# Antibody Fv variants against a peptide ABC transporter substrate-binding protein

The target, a peptide ABC transporter substrate-binding protein from Pseudomonadota (possibly one domain of it): MMKESDWKKFKRIKDEALERFCADAMADFVAAIEKEDMSNHGRYLYLFKLVQNADKRLGLLFDGHSRSKAQLQLMLIRSEGLVEDHQLAGLSAELLKATEPKNTKPQVR

The starting Fv: VH: QITLKESGPTLVKPTQTLTLTCTFSGFSVARWIGVVSWIRQPPGKALEWLASIYSFLVTKNNPSLKSRLTVTKDTSKNQVVLTMTNMDPVDTATYYCARGGRDLPNIRILAIWGQGTLVTVSS VL: DIQMTQSPSSLSTSVGDRVTITCRASQDISNKLAWYQQKPGKAPKLLIYAASSLHSGVASRFSGSGSGTDFTFTISSLQPEDVATYFCQQAKSYPITFGQGTKLEIK

Structure prediction before any mutation:
């Protein structure tokens, strides 16, 4: 059960991580639009798939705003590199241990 | 404190394929998911951009080298890999990987550089 | 492709002198220009981005100005540790391109 102090800090971390995710995605979208080695139709189809795939990943990381999802979401956000160490300051040691990134992509049971 | 380090062979024979790895290290993995670029510098010459790879794996290659270059990313190892086919003595250069700046207004600006690795192409 | 031309190719001045290096783009790049310092045997270091914005941790004696096609890099008072090659980079479009560099020496 996530404590109230951890929950308040997590909500801010989640908001900032969402903005970082979107900034990274927008950079890819611009790069795709600017691929001069592809036709206009090719870039259109590529961009469409890129946006769809990014949106699926956004949903996995950020959909749902509840304490029951927060621990898994924080683990995934940390594993994706969407939070910096200084932002984690002040979270309980308990929560930091429970959300510690693995050496591979996180696995959802 | 994110650092980058290039690794791979220092001597390659003509026609061989060069594979270089850029490894990110530091306690914050967030810094590797930005734009990563490969740049080379022939001895005594200007820097030349080779390729860039973005967070969702979109790539951009220098058109003068386009079919020779492949850039991939292995997120599980914090690595970006450059492959360059059909090496020639004119490809002798110091090869750098560099990271774009997420906090900068332009992602084509190279904020953090690796130390570089000299690759010599000769018989 | 956007060609970047630097001037001068080399420069020798005294400690305390004002140093000026120019960079010209073959077409309008707005303010999308960066300046780098490269010491012998070392990787380049970003000094200035967006033509005039000082990168974090860079000494205030370094500055940049310009927009469009003509850009200037200035060291207000040359220090011994500033011996290096300096070069510009356009960040407007791919392929990313660099100036050929200006080798700065003392005396």
């Amino acid at each position: 059960m996530m404590k109230e102090s951890d929950w308040k800090k997590f909500k801010r971390i989640k908001d900032e991580a969402l903005e970082r995710f979107c900034a990274d995605a927008m950079a890819d979208f611009v790069a795709a639009i600017e691929k001069e080695d592809m036709s206009n139709h090719g870039r259109y189809l590529y961009l469409f798939k890129l946006v769809q795939n990014a949106d699926k990943r956004l949903g996995l990381l950020f959909d749902g705003h509840s304490r029951s999802k927060a621990q898994l979401q924080l683990m995934l956000i940390r594993s994706e590199g969407l939070v910096e160490d200084h932002q984690l300051a002040g979270l309980s040691a308990e929560l930091l241990k429970a959300t510690e990134p693995k050496n591979t992509k996180p696995q959802v049971r | 404190q994110i650092t980058l380090k290039e690794s791979g062979p220092t001597l390659v024979k003509p026609t061989q394929t060069l594979t270089l790895t850029c490894t990110f290290s530091g306690f914050s993995v967030a810094r590797w998911i930005g734009v990563v670029s490969w740049i080379r510098q022939p001895p005594g010459k200007a820097l030349e951009w080779l390729a860039s790879i973005y967070s969702f794996l979109v790539t951009k290659n220098n058109p003068s080298l386009k079919s020779r270059l492949t850039v991939t990313k292995d997120t599980s190892k914090n690595q970006v890999v450059l492959t360059m086919t059909n090496m020639d003595p004119v490809d002798t250069a110091t090869y750098y990987c560099a990271r774009g700046g997420r906090d900068l207004p332009n992602i084509r600006i190279l904020a953090i550089w690796g130390q570089g690795t000299l690759v010599t192409v000769s018989s | 492709d956007i060609q970047m031309t630097q001037s001068p190719s080399s420069l020798s001045t005294s400690v305390g002198d004002r140093v000026t290096i120019t960079c010209r783009a073959s077409q309008d790049i707005s303010n999308k220009l960066a300046w780098y310092q490269q010491k012998p045997g070392k990787a380049p270091k970003l000094l200035i981005y967006a033509a005039s914005s000082l990168h974090s941790g860079v000494a205030s004696r370094f500055s940049g100005s310009g927009s469009g096609t003509d850009f200037t890099f200035t060291i207000s008072s040359l220090q011994p540790e500033d011996v290096a090659t300096y070069f510009c980079q356009q960040a407007k479009s791919y392929p990313i391109t660099f100036g050929q560099g200006t080798k700065l020496e003392i005396k």

The site centres on a target helix that carries acidic Asp24, Asp28 and Glu34 among small alanines. In the starting design, CDR-H2 lies against this helix, hydrogen-bonds to Asp28 through its backbone, and reaches across to target Tyr46, Leu50 and Ala54.

HC and LC mark residues of the antibody's heavy and light chains, numbered sequentially along each chain. Each trial modifies the template, meaning the best design so far. All structures and changes in binding are predictions, not measurements.

## CDR-H1 and CDR-H2 along the acidic helix

Trial 1 makes two replacements, HC Trp32→Asn and HC Tyr54→Phe. The tryptophan has no stable target contact, while the tyrosine rests on target Ala27, Asp28 and Ala31. Predicted affinity is higher, and the variant becomes the template. In a shifted pose, the phenylalanine keeps those contacts and the asparagine grazes target Asp24, Glu80 and Gly81. HC Lys60 also trades its hydrogen bond to the backbone of target Glu34 for a salt bridge with that residue. A small polar side chain may suit the acidic surface near HC position 32, but the two replacements cannot be judged separately.

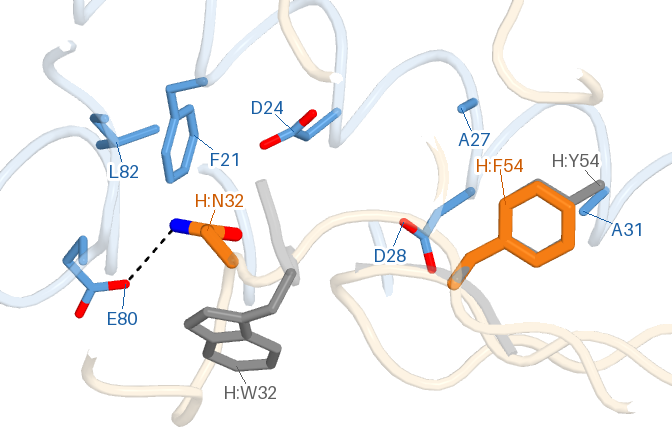
HC Tyr54→Phe and Trp32→Asn near target Asp24, Asp28 and Glu80, with old side chains gray, new ones orange and target residues blue. Dashes in these pictures mark polar contacts in a single prediction; the discussion ignores those that don't recur across predictions.

Trial 2 combines HC Val29→Ser, Arg31→Gly, Asn32→Ser and Val58→Ile. HC Val29 has no steady partner, and the arginine and asparagine lightly touch the region around target Glu80. HC Val58 nestles among target Asp28, Ala31, Ala32, Tyr46 and Leu50, with its backbone bonded to Asp28. The variant scores far below the template and has no reliable modelled pose. Crowding at the enclosed valine is one possible cause among the four changes.

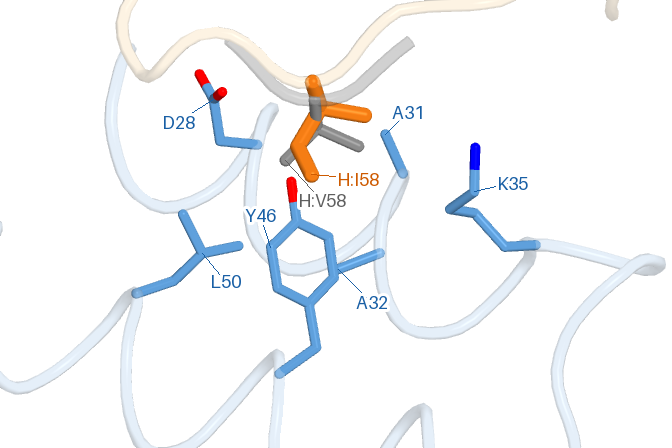
HC Val58→Ile among target Ala31, Ala32, Tyr46 and Leu50.

Trial 3 pairs HC Phe27→Tyr with HC Phe56→Leu. The first phenylalanine only brushes target Thr104 and Gln107. The second lies against target Phe21, Asp24, Ala25, Asp28 and Ala54. The pair comes out far behind in the prediction, and the antibody cannot be placed with confidence. Losing the broad ring at HC position 56 is the likelier cause, since leucine would cover less of that patch.

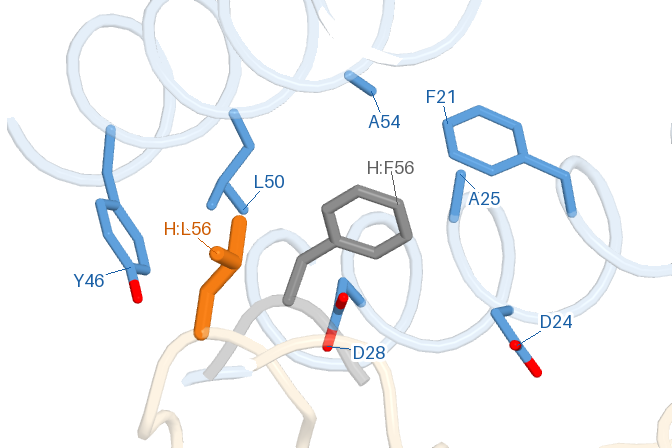
HC Phe56→Leu beside target Phe21, Ala25 and Ala54.

Trial 4 is HC Thr59→Met alone, at a residue whose backbone hydrogen-bonds to target Lys35. It is expected to hurt binding greatly, and no dependable pose emerges. A backbone contact does not explain such sensitivity to the side chain. Perhaps the β-branched threonine helps hold the loop in shape.

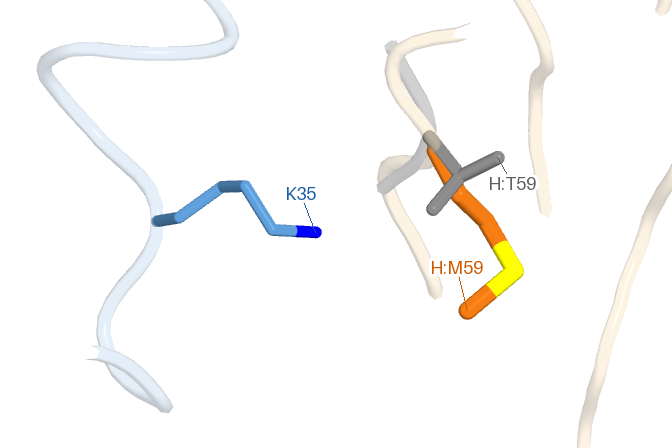
HC Thr59→Met near target Lys35, with the variant laid onto the template's pose.

Trial 5 brings together HC Gly26→Lys, Phe27→Arg, Phe54→Leu and Ile107→Val. The first two positions graze target Gln107, and the second also Thr104. HC Phe54 covers target Ala27, Asp28 and Ala31, and HC Ile107 just reaches Ala27. Predicted affinity is far lower, with the binding geometry unresolved. A reshaped CDR-H1 or altered packing on the helix could contribute, but no single replacement can be blamed.

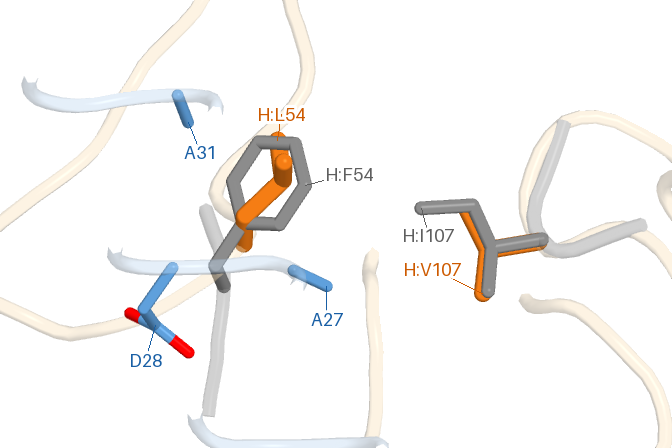
HC Phe54→Leu and Ile107→Val, laid onto the template's pose by target Ala27, Asp28 and Ala31.

## The rim near target Glu80

Trial 6 reverses a charge with HC Arg31→Glu, where the arginine makes only slight contact with target Glu80. The variant scores about level with the template and is not carried forward. The pose shifts, and the glutamate skims target Ser79. Indifference to the reversal suggests that this side chain contributes little in this template.

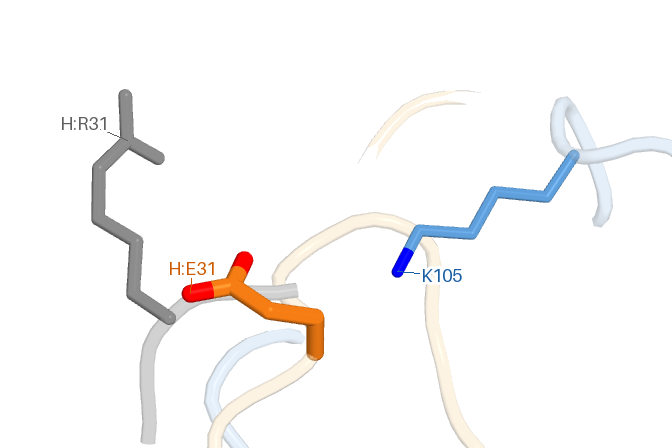
HC Arg31→Glu with target Lys105, the template laid onto the new pose.

Trial 7 makes HC Arg31→Gln, Ser55→His, Lys60→Asn and Asp103→Asn. In the template, the arginine grazes target Glu80 and the serine's backbone bonds to target Asp28. The lysine lies on target Ala31 and pairs with Glu34, while the aspartate sits near the like charge of target Glu84. The set comes out behind in the prediction. The glutamine brushes target Gly81, the histidine keeps the backbone bond and adds contact with target Asp24, and neither asparagine holds a steady contact. One plausible cost is that HC Asn60 is too short to reach the helix.

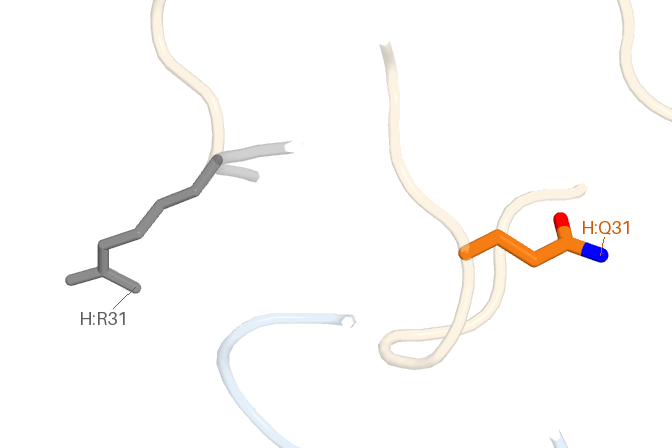
HC Arg31→Gln, with the template laid onto the new pose and no target residue near enough to draw.

## The CDR-H2 tip and the nonpolar patch

Trial 8 adds a hydroxyl through HC Phe56→Tyr, on the ring that meets target Phe21, Asp24, Ala25, Asp28 and Ala54. The variant scores far below the template and yields no trustworthy pose. The likely reason is a close fit that leaves the hydroxyl without room or a good hydrogen-bond partner.

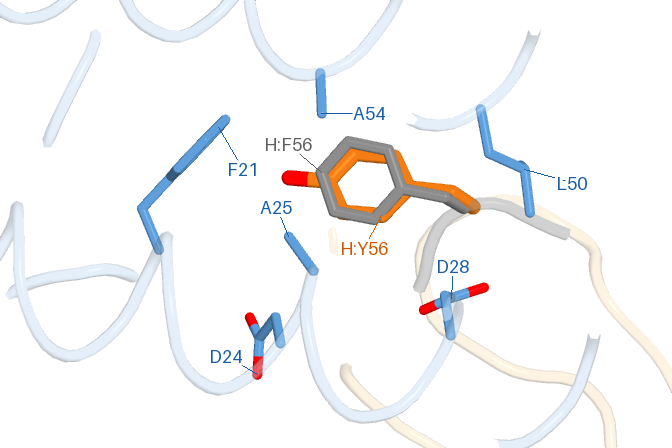
HC Phe56→Tyr among target Phe21, Ala25, Leu50 and Ala54.

Trial 9 introduces HC Phe27→Glu, Phe54→Lys, Ser55→Lys and Val58→Ser. HC Phe27 has only glancing contacts. The other three residues gather around target Asp28, with the phenylalanine and valine also covering nearby nonpolar residues. Together the replacements are expected to hurt severely, and the pose is uncertain. Serine probably cannot replace the valine's hydrophobic contact with target Tyr46 and Leu50, though the new charges may also matter.

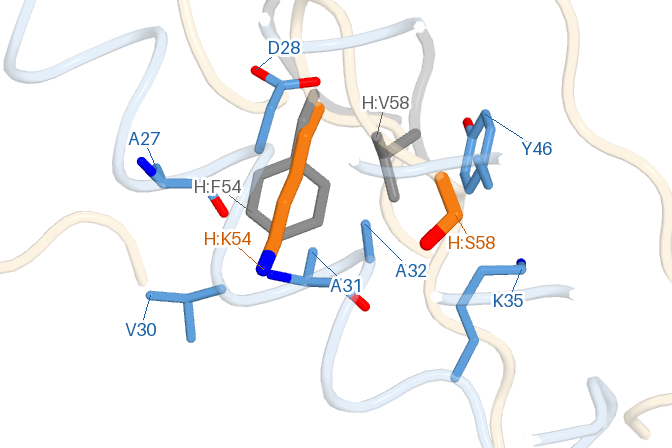
HC Val58→Ser and Phe54→Lys, laid onto the template's pose near target Asp28, Ala31 and Tyr46.

Trial 10 takes HC Val58→Ile on its own, in the niche formed by target Asp28, Ala31, Ala32, Tyr46 and Leu50. Predicted affinity is much lower, again without a reliable pose. Isoleucine is hydrophobic and β-branched like valine, so its extra carbon probably does not fit. This replacement could by itself account for trial 2, although that does not clear the other three made there.

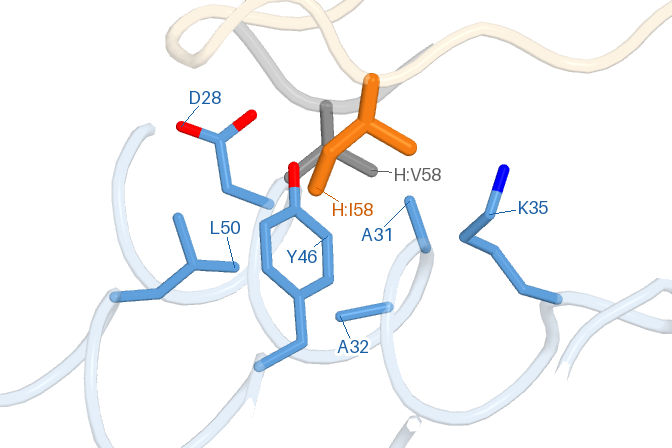
HC Val58→Ile beside target Asp28, Ala32, Tyr46 and Leu50.

## The CDR-H2 flanks and CDR-H3

Trial 11 is HC Lys60→Leu. The lysine rests on target Ala31 and forms a salt bridge with Glu34. The variant comes out ahead in the prediction and becomes the template. Leucine lies against target Ala31 and Lys35. As the pose shifts, HC Val29 meets target Pro101, and HC Asp103 is no longer close to target Glu84. The salt bridge appears dispensable, perhaps because an exposed ion pair competes with water, whereas leucine can bury nonpolar surface on the alanine and the stem of the target's lysine.

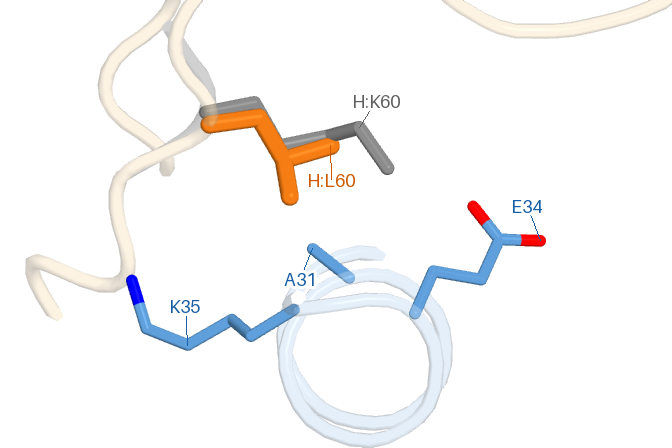
HC Lys60→Leu next to target Ala31, Glu34 and Lys35.

Trial 12 combines HC Arg31→Asn, Ser55→Lys, Thr59→Asp and Arg102→Asp. HC Arg31 skims target Ser79 and Glu80, and the serine and threonine backbones bond to target Asp28 and Lys35, respectively. HC Arg102 forms a salt bridge with target Asp24, bonds to the backbone of Gly81, and lies against Arg20 despite their like charges. The variant scores far below the template, with no well-defined pose. An aspartate facing target Asp24 could turn attraction into repulsion, but losing HC Thr59 is also suspect, given trial 4.

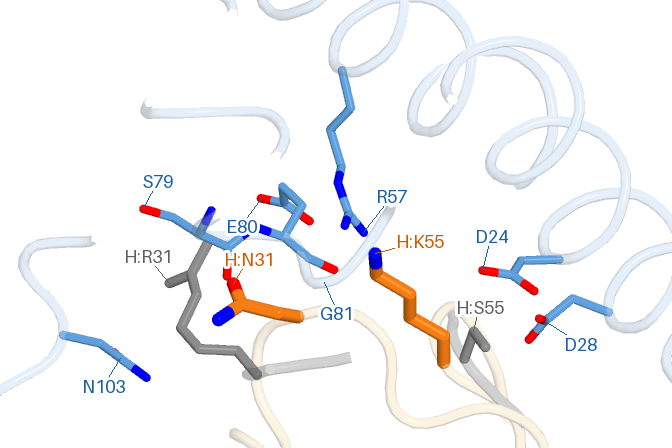
HC Arg31→Asn and Ser55→Lys, laid onto the template's pose near target Asp24, Asp28 and Glu80.

Trial 13 makes HC Phe54→Gly, Leu57→Gly, Leu60→Gln and Ile107→Phe. HC Phe54 covers target Ala27, Asp28 and Ala31, and HC Leu57 offers only a backbone bond to Asp28. HC Leu60 touches target Ala31 and Lys35, while HC Ile107 scarcely reaches Ala27. Predicted affinity is higher, and all four replacements enter the template.

The pose shifts again. HC Gly54 just grazes target Asp28, and HC Gly57 keeps its backbone bond. HC Phe107 rests on target Ala27 and Val30, while HC Gln60 lies on target Ala31 and hydrogen-bonds to the backbones of Ala31 and Glu34. Elsewhere, HC Asn32 meets target Leu82, HC Arg108 pairs with target Glu34, and LC Tyr94 settles on target Ala31, though HC Val29 leaves target Pro101. The new CDR-H3 ring may take over the helix coverage that CDR-H2 gives up, but the credit belongs to the set.

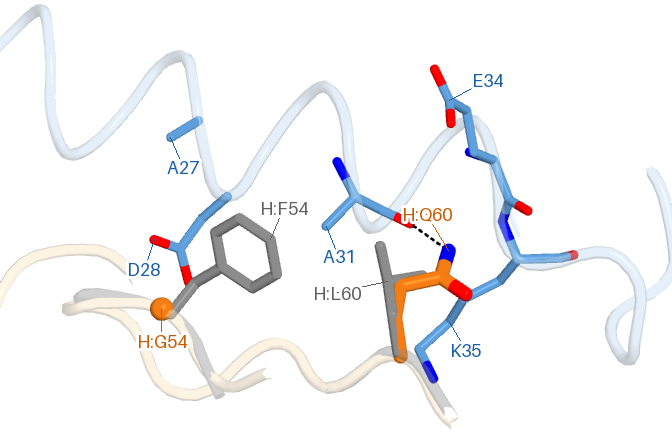
HC Leu60→Gln and Phe54→Gly along target Ala27, Asp28, Ala31 and Glu34.

Trial 14 pairs HC Ser55→Arg with HC Gly57→Arg. Both original residues bond to target Asp28 through the backbone, and the serine also touches Asp24. Predicted affinity is essentially unchanged, so the template stays. Both backbone bonds persist, and HC Arg55 gains salt bridges to target Asp24 and Glu80 and contact with Leu82. However, HC Asn32 loses its hold on target Asp24 and Leu82, and HC Phe56 exchanges target Asp24 for Leu50. The gains and losses may cancel.

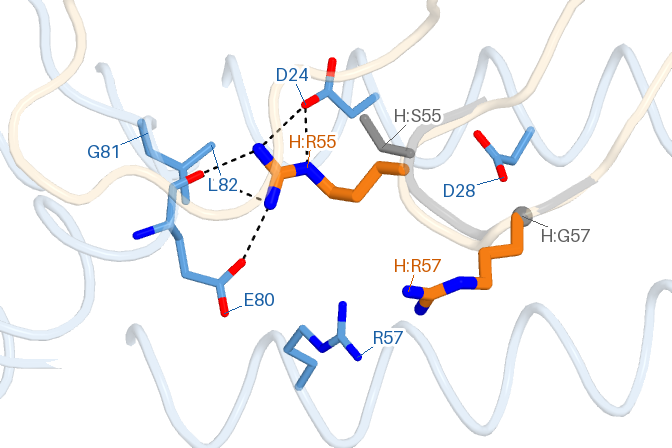
HC Ser55→Arg and Gly57→Arg near target Asp24, Asp28, Glu80 and Leu82.

Trial 15 introduces HC Ala30→Gln, Gly34→Ala, Ser55→Ala and Arg102→Gln. HC Ala30 rests on target Glu80, the glycine and serine adjoin target Asp24, and the arginine engages target Arg20, Asp24 and Gly81. The variant comes out far behind in the prediction. Both new alanines preserve the earlier contacts, but HC Gln30 has no steady partner and HC Gln102 retains only target Arg20. HC Asn32 also loses target Asp24 and Leu82. The broken polar network around Asp24 is a likely cause, though no replacement is isolated.

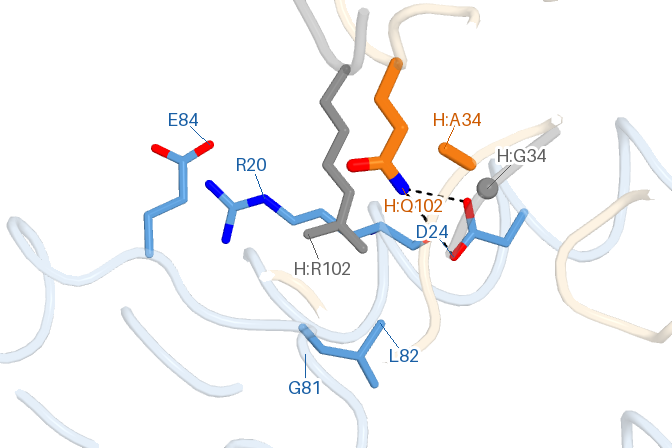
HC Arg102→Gln and Gly34→Ala beside target Arg20, Asp24 and Gly81.

## The whole interface

The best design is that of trial 13, with a confident modelled interface and a predicted affinity far above the start. It carries HC Trp32→Asn, Tyr54→Gly, Leu57→Gly, Lys60→Gln and Ile107→Phe.

Its sequence: VH: QITLKESGPTLVKPTQTLTLTCTFSGFSVARNIGVVSWIRQPPGKALEWLASIGSFGVTQNNPSLKSRLTVTKDTSKNQVVLTMTNMDPVDTATYYCARGGRDLPNFRILAIWGQGTLVTVSS VL: DIQMTQSPSSLSTSVGDRVTITCRASQDISNKLAWYQQKPGKAPKLLIYAASSLHSGVASRFSGSGSGTDFTFTISSLQPEDVATYFCQQAKSYPITFGQGTKLEIK

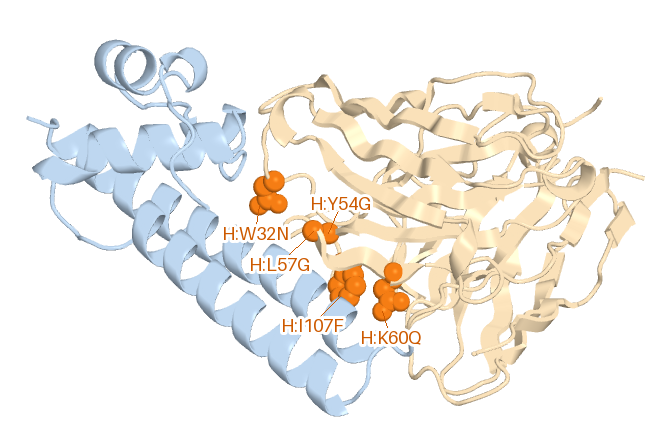
The final complex, with the target pale blue, the antibody pale orange and side chains that differ from the start as orange spheres.

The predictions favor a CDR-H2 whose backbone, from HC position 55 to 58, hydrogen-bonds to target Asp28, with HC Phe56 and Val58 fitted into the neighbouring nonpolar patch and HC Thr59 retained. At HC position 60 they favor a side chain that reaches target Ala31, such as leucine or glutamine, and no charge seems necessary. On the weaker evidence of combined replacements, they favor HC Arg102 and a small polar HC Asn32 by target Asp24, and an aromatic HC Phe107 on target Ala27 and Val30 alongside glycines at HC positions 54 and 57.

Reversing the charge at HC position 31 or adding arginines at HC positions 55 and 57 brings no predicted gain. The clearest changes to avoid are tyrosine at HC position 56, isoleucine at 58 and methionine at 59, each of which alone is expected to weaken binding sharply.